Mutating a nanobody against a Klebsiella prefix-like domain

Our target is a BapA/Bap/LapF family prefix-like domain-containing protein from Klebsiella pneumoniae, and the sequence may represent just one domain of it.

Target sequence: MKNINITAKDTGVKYTVDGNLVNLNTQSVVVLHIKREDISSFSRQGNDLVLKINDGSTLTLKDFFVNDANGHHSDLVLQDDDSGALWWLEGAGTSDAHYSLISDI

The site spans several strands and their neighbouring loops, and our binder is a nanobody.

Starting nanobody: QVQLQESGGGLVQAGGSLRLSCAASGSSISDYSAGWYRQAPGKEREFVATINRLFIAKYADSVKGRFTISRDNAKNTVYLQMNSLKPEDTAVYYCAVGTKLFVRRLSDADYWGQGTQVTVSS

Predicted structure:
């Protein structure tokens, strides 16, 4: 996967990576340039979030579920590049996982 | 409880820049969305900028492209960089935080700072 945007939650420092295995060195907000409908499944494997893409590829976000000192893990946001819409994955790693539109109104 | 203290206001010439800071204490701001508001004499308090816990920022149309909101959760601080200042930017600037995804409407704010004066001379 290309153009994975990462923001460190402690400092707000941003960077971009490409690949199918992403090591999160600290709790992060991860933005993927992919539509919700293009992801076939999510799974939690230990501390990792694993995404299965409809094209048969897999993306692993390592240490996604490692908590910071305040009890927060990393967050996943999907950006629909056609509409500009941002969708926050709530409840990642649970049976109640769902998307919420990030609205400014 | 969260206590907020703004700083960095002052007198500046039109076209100049200021950086406001909002230092939080009592709790980590990592749980909160943050916003800046302003109130000019005789006017209602108005929204300026907000940044949520996911680092997504929104701006009032009147400041878009000139002001930048940012946050440093490790320092428990929110910033407002104000560039290309105009006399109509003169106001008391307030920092606010809330638990909603954005702190945009006045009712979205759970805690307020005391304000810092910004005066832009022509």
């Amino acid at each position: 996967m290309k153009n994975i945007n990462i923001t460190a939650k402690d400092t707000g420092v941003k960077y971009t990576v490409d690949g199918n295995l992403v090591n999160l060195n600290t709790q992060s907000v991860v933005v993927l340039h992919i539509k919700r409908e293009d992801i076939s499944s999510f799974s939690r494997q230990g501390n990792d979030l694993v995404l299965k893409i409809n094209d048969g590829s897999t993306l692993t976000l390592k240490d996604f579920f490692v908590n910071d000192a305040n009890g927060h893990h990393s967050d996943l946001v999907l950006q629909d590049d056609d509409s500009g819409a941002l969708w926050w994955l709530e409840g990642a790693g649970t049976s109640d996982a769902h998307y919420s539109l990030i609205s400014d109104i | 409880q969260v206590q907020l203290q703004e700083s960095g206001g002052g007198l500046v010439q039109a076209g100049g820049s200021l950086r406001l800071s909002c230092a939080a204490s009592g709790s980590s701001i990592s749980d909160y969305s943050a916003g800046w508001y302003r109130q000019a004499p005789g006017k209602e308090r108005e929204f300026v900028a907000t940044i949520n816990r996911l680092f997504i920022a929104k701006y009032a149309d009147s400041v878009k492209g000139r002001f930048t909101i940012s946050r440093d959760n490790a320092k428990n601080t929110v910033y407002l960089q104000m560039n290309s200042l105009k006399p109509e930017d003169t106001a008391v600037y307030y920092c606010a935080v809330g638990t909603k995804l954005f702190v945009r409407r006045l009712s979205d704010a759970d805690y307020w700072g005391q304000g810092t004066q910004v005066t832009v001379s022509s």

Numbering runs sequentially along each chain, without an antibody scheme. All the structures and binding changes you will see come from a computational model judging predicted interfaces, and none is measured.

At the start, the nanobody's CDR2 lies against the target's strands, while CDR3 meets W88 and the loop carrying I102 and S103. CDR1 reaches the target's H72, and the framework touches its K9 and D10. Mutations always refer to the nanobody, and each mutant is made from, and compared with, the best design so far.

1. We begin in CDR2 with I56K, where the isoleucine rests on the target's L86. The mutant is predicted to bind far worse. No reliable pose emerges, probably because a charged side chain suits this greasy spot poorly.

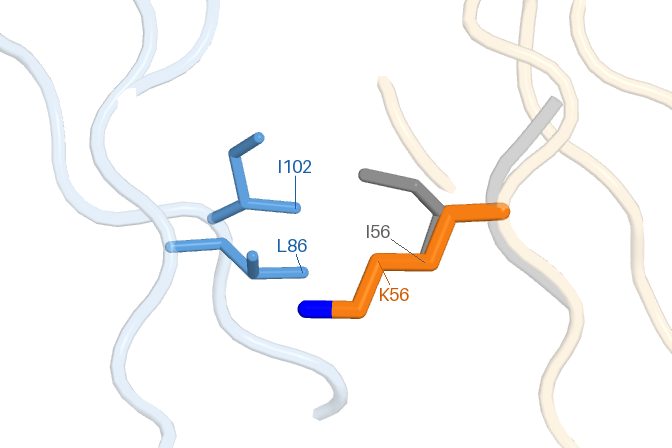
I56K overlaid on the earlier pose near target L86 and I102, with the old side chain gray, the new one orange and target residues blue. Only one of the repeated predictions is pictured each time, with dashes for its possible hydrogen bonds; the description keeps to bonds found in a majority of the models.

2. L54M changes a CDR2 leucine that sits against the target's V29, D75 and W88. Predicted binding is weaker. Methionine keeps V29 and W88 but trades D75 for I102, so a flexible, unbranched chain may fit less snugly.

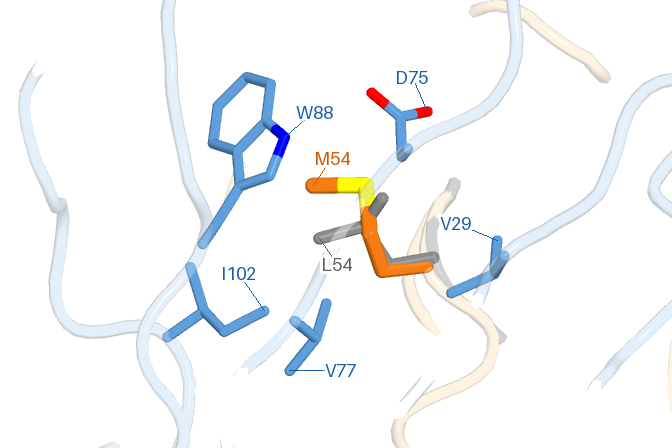
L54M among target V29, D75, W88 and I102.

3. In S30P+R53L, the CDR1 serine only grazes the target's N70, and the CDR2 arginine brushes its V29 and W88. The pair is predicted to impair binding greatly, and the model cannot place the nanobody confidently. Proline may distort its loop, or the lost charge may matter; we cannot separate the two.

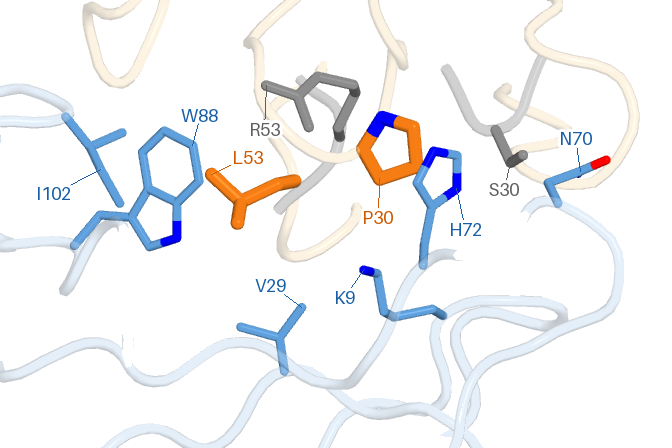
S30P+R53L near target V29, N70 and W88.

4. I56V removes a single carbon from the side chain touching the target's L86. Predicted binding is much weaker, with no dependable pose. Valine is still hydrophobic, which suggests that this position also needs reach.

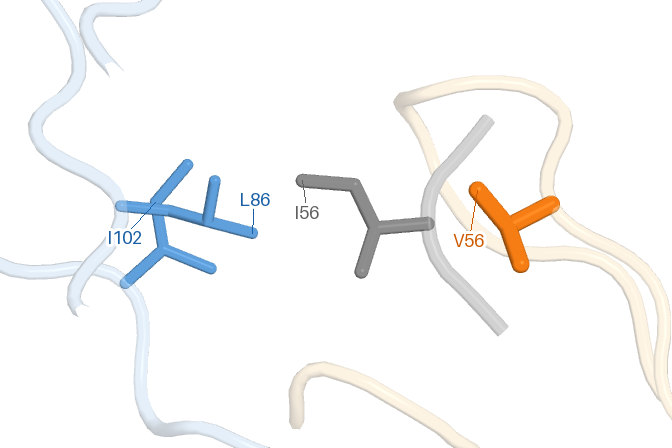
I56V beside target L86 and I102.

5. L54V+R104S shortens the leucine on the target's V29, D75 and W88, and replaces a CDR3 arginine with no stable contact. This mutant is predicted to bind worse. Valine keeps all three partners and adds V77, the nanobody's R53 settles against W88, and the serine stays out of contact. These contacts do not explain the loss, and either mutation could be responsible.

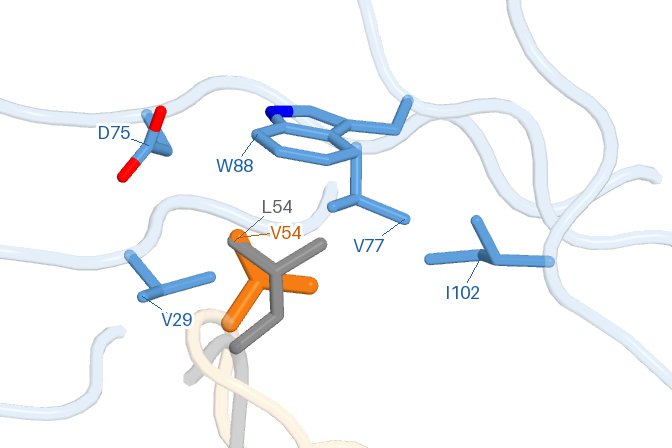
L54V with target V29, D75, V77 and W88.

6. F55G strips away a CDR2 ring that lies across the target's T7, K9 and G12. It is predicted to impair binding severely. No convincing complex forms, plausibly because glycine leaves that surface uncovered and loosens the loop.

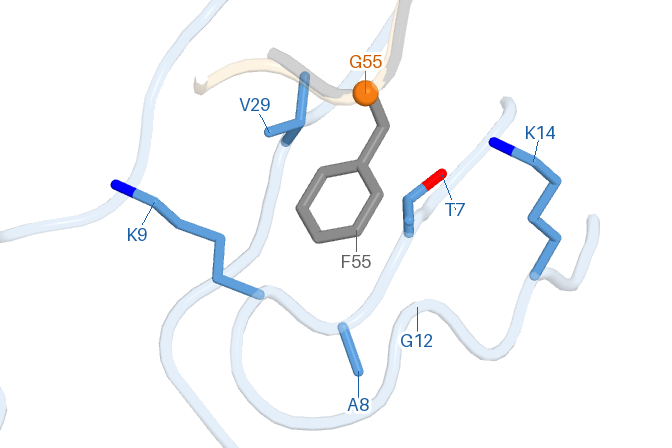
F55G overlaid on the earlier pose near target T7, K9 and G12.

7. R53K+L106A replaces the arginine that skims the target's V29 and W88, along with a CDR3 leucine lacking any lasting contact. Predicted binding is stronger, and this becomes the best design so far. Lysine lies against W88, alanine makes no steady contact, and the target's V29 passes from the nanobody's L54 to F55. Lysine's slimmer tip may let it fit along the ring, though neither mutation is tested alone.

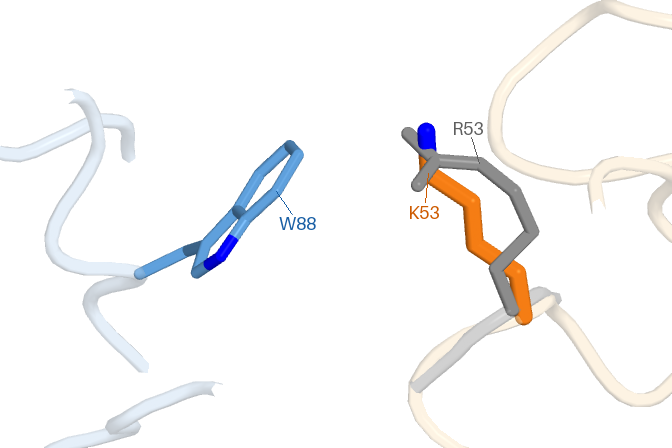
R53K beside target W88.

8. F55D puts an acid in place of the ring now covering the target's T7, K9, G12 and V29. The mutant is predicted to bind much worse, and its pose is unresolved. Even with the target's lysine nearby, a small negative group apparently cannot replace a broad nonpolar face.

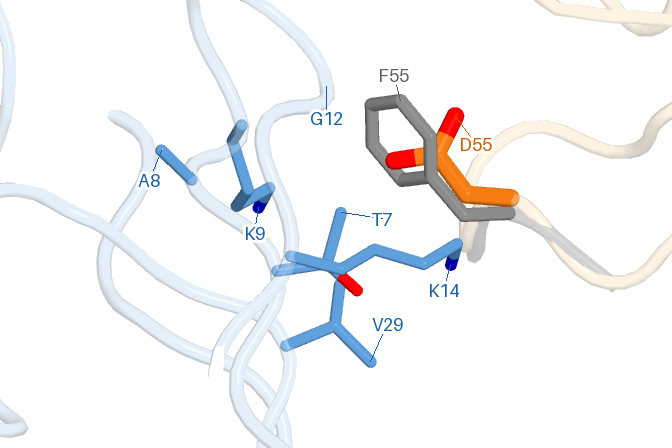
F55D overlaid on the earlier pose near target T7, K9, G12 and V29.

9. A34M+L101F changes a CDR1 alanine with no steady partner and a CDR3 leucine currently touching the target's I102. Together they are predicted to impair binding. Phenylalanine reaches the target's W88, I102 and I105, while methionine makes no lasting contact. The nanobody's I56 gains I102 and its F55 loses V29. The extra bulk at either position may shift the loops unfavorably.

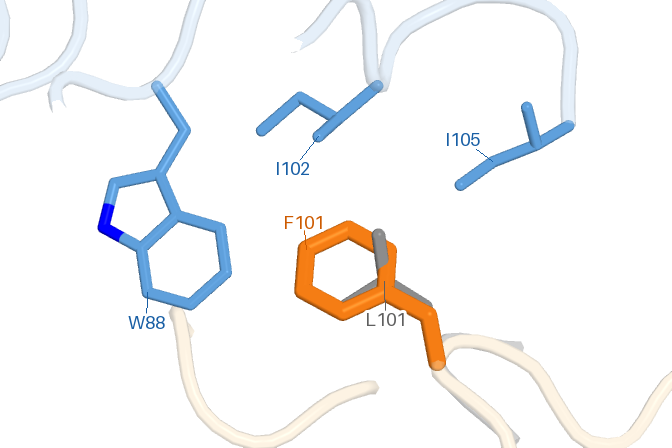
L101F with target W88, I102 and I105.

10. L101W+V103L changes that same leucine on the target's I102, plus a CDR3 valine without a stable contact. The mutant is predicted to bind better, so we carry both forward. Tryptophan presses on the target's W88, I102 and S103 and hydrogen-bonds to the backbone of the target's own L101; the new leucine finds no steady partner. Elsewhere the nanobody's L54 regains V29, F55 makes a backbone hydrogen bond to K14, and K58 moves from S103 to D104, while framework contacts with D10 and T11 fade. The indole, offering both surface and a hydrogen-bond donor, is the likelier contributor, but it is not isolated here.

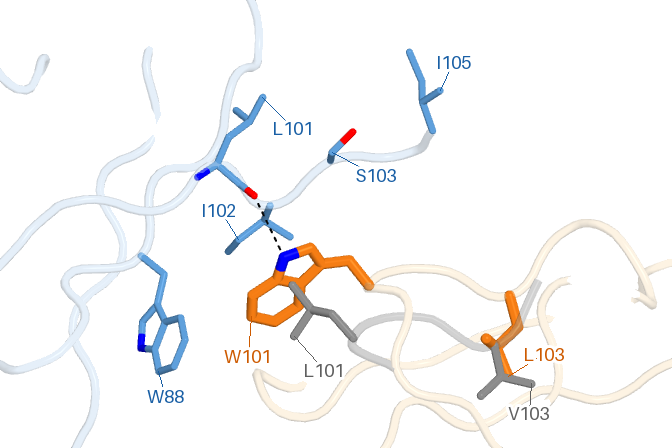
L101W+V103L near target W88, L101, I102 and S103.

11. F55W enlarges the ring on the target's T7, K9 and G12, at the position whose backbone bonds to K14. It is predicted to improve binding and joins the best design so far. Tryptophan keeps the three packing partners, adds T11, and hydrogen-bonds to the backbone of K9 as the K14 bond disappears. A wider ring with a donor seems to suit a loop where glycine leaves the backbone accessible.

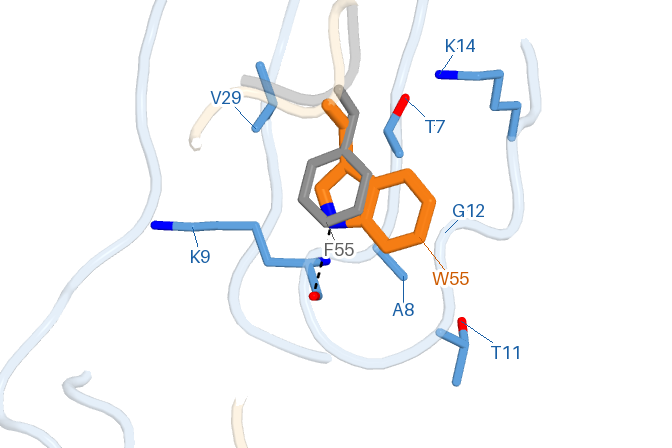
F55W against target T7, K9, T11 and G12.

12. K53G+R104I removes the lysine on the target's W88 and an arginine that by now forms a salt bridge with the target's D104. Predicted binding is far weaker. Glycine holds no contact, isoleucine scarcely reaches D104, and the nanobody's K58 loses its own salt bridge there. Lost packing and lost charge pairing could both contribute.

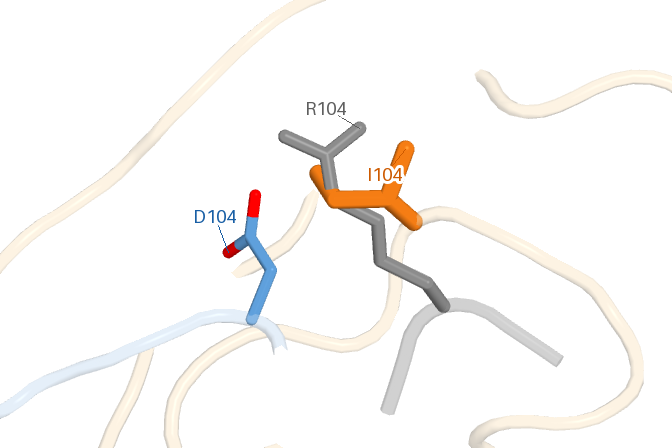
R104I beside target D104.

13. K53Y alone exchanges the lysine on the target's W88 for an aromatic residue. This is predicted to bind far worse. Tyrosine still touches W88, but the nanobody's K58 loses its salt bridge to the target's D104, and its R104 stops packing there. Perhaps the bulky ring nudges the whole nanobody out of position.

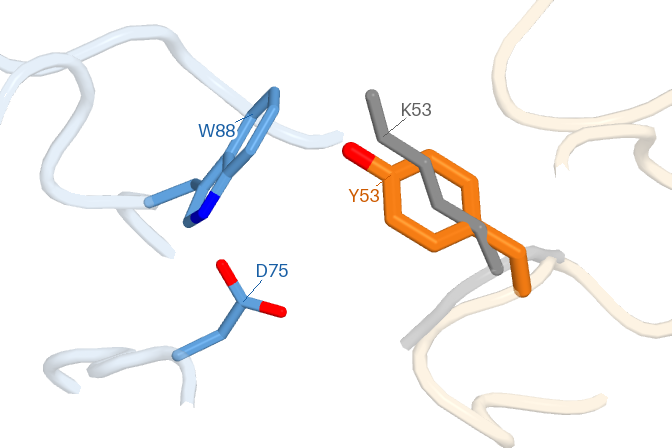
K53Y near target D75 and W88.

14. D31Y+I56N alters the aspartate hydrogen-bonded to the target's H72 and the isoleucine now resting on its I102. Predicted binding is much weaker, and no trustworthy pose is found. Polar asparagine fits the pattern of earlier losses at 56, although replacing the aspartate may hurt too.

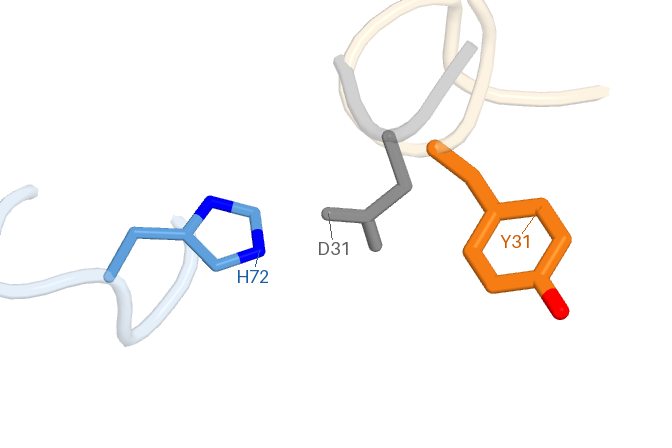
D31Y overlaid on the earlier pose near target H72.

15. L54N swaps the leucine on the target's V29, D75 and W88 for an amide of similar shape. The mutation is predicted to impair binding sharply, leaving the pose uncertain. Burying a polar group against valine and tryptophan probably costs more than any bond to D75 could repay.

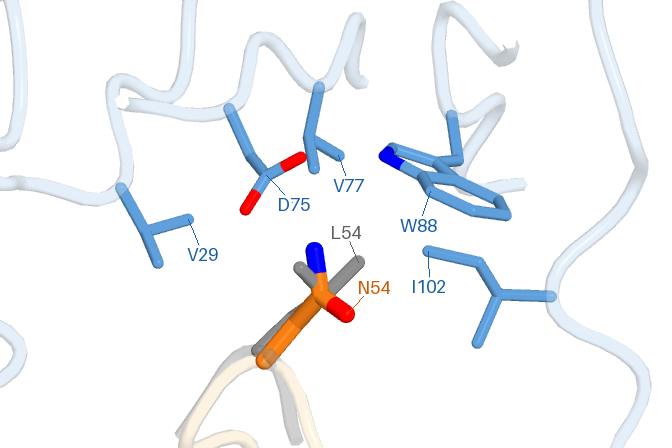
L54N overlaid on the earlier pose near target V29, D75 and W88.

16. K53Y+W101E replaces the lysine on the target's W88 and the tryptophan that contacts its W88, I102 and L101 backbone. The mutant is predicted to bind far worse, with no settled pose. Glutamate seems ill suited to this nonpolar patch, but K53Y already causes a large loss by itself.

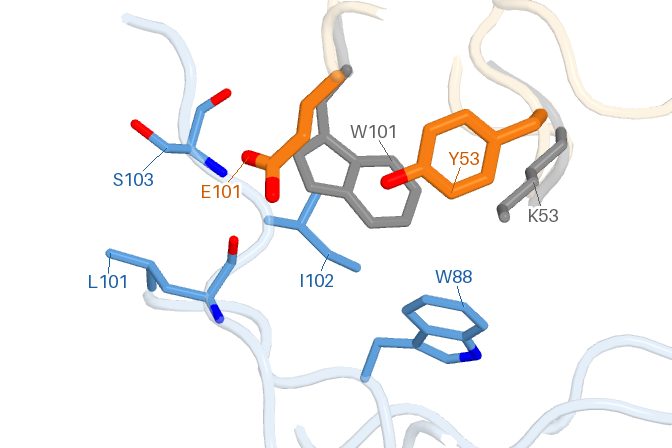
K53Y+W101E overlaid on the earlier pose near target W88, L101 and I102.

17. L54S+W55L shrinks two neighbours: the leucine on the target's V29, D75 and W88, and the tryptophan spanning its T7, K9, T11 and G12. Predicted binding is far weaker. The model finds no clear docking, likely because both packing surfaces are reduced and the indole's hydrogen bond is gone.

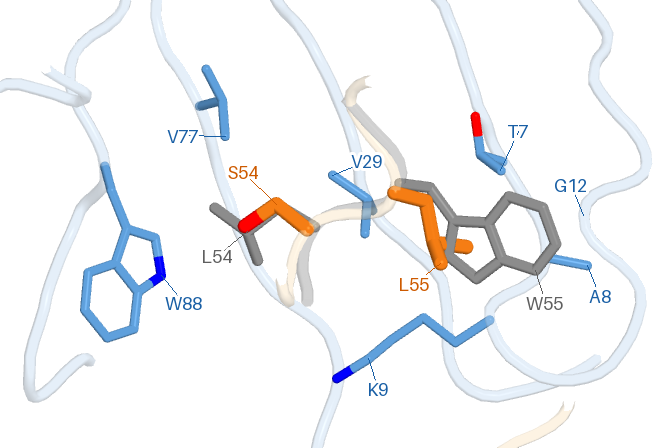
L54S+W55L overlaid on the earlier pose near target T7, K9, V29 and W88.

18. W101M changes just the tryptophan that touches the target's W88 and I102 and bonds to its L101 backbone. It is predicted to impair binding heavily. Methionine retains only W88, suggesting that hydrophobicity is insufficient without the indole's breadth and donor.

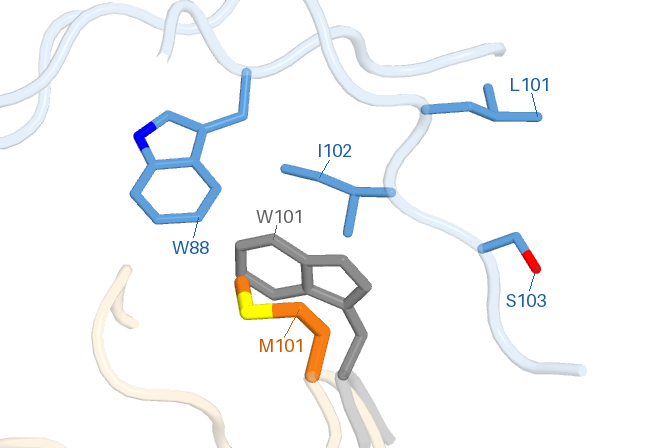
W101M near target W88, L101 and I102.

19. I56F places a ring where isoleucine leans on the target's I102. The mutant is predicted to bind better and is kept. Phenylalanine contacts the target's V31, V77, L86 and I102, apparently filling a hydrophobic hollow that isoleucine only partly occupies.

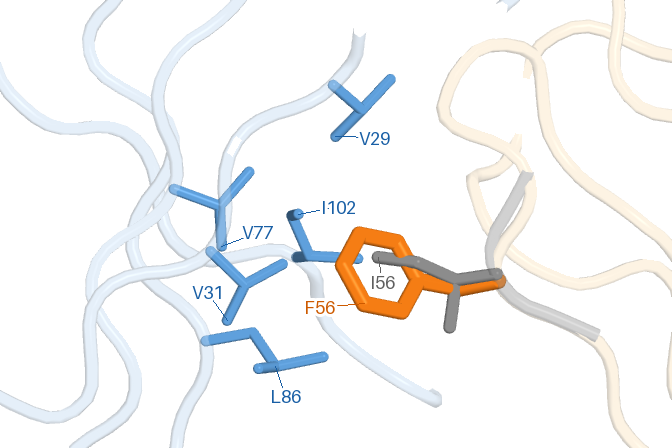
I56F among target V31, V77, L86 and I102.

That last mutant is the best design overall. It carries R53K+F55W+I56F+L101W+V103L+L106A and is predicted to bind far better than the starting nanobody, with a confidently modelled interface.

Final nanobody: QVQLQESGGGLVQAGGSLRLSCAASGSSISDYSAGWYRQAPGKEREFVATINKLWFAKYADSVKGRFTISRDNAKNTVYLQMNSLKPEDTAVYYCAVGTKWFLRRASDADYWGQGTQVTVSS

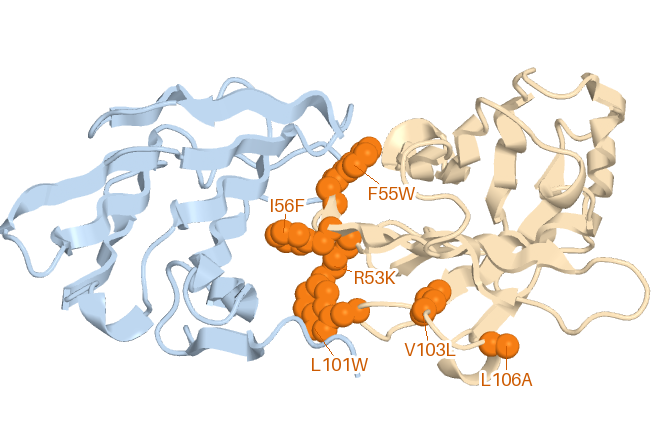
The final complex, with the target pale blue, the nanobody pale orange and side chains that differ from the start as orange spheres.

So what does this target want? The predictions favor a hydrophobic core built on CDR2. That means leucine at 54 against the target's V29 and W88, tryptophan at 55 over its T7 to G12 stretch, and phenylalanine at 56 among its V31, V77, L86 and I102. In CDR3 they favor tryptophan at 101, beside the unchanged F102. Both tryptophans combine broad packing with a hydrogen bond to the target's backbone.

Around that core, the favored design has a slender lysine at 53 along the target's W88. Its K58 and R104 pair with the target's D104, and its D31 bonds to H72, though these three are never changed alone. Positions 103 and 106 show no steady contact and may be passengers.

The predictions argue against polar, charged or smaller side chains at 54 to 56, tyrosine at 53, and methionine in place of the favored residues at 54 or 101. Hydrophobicity helps here, it seems, only when size and shape match the spot.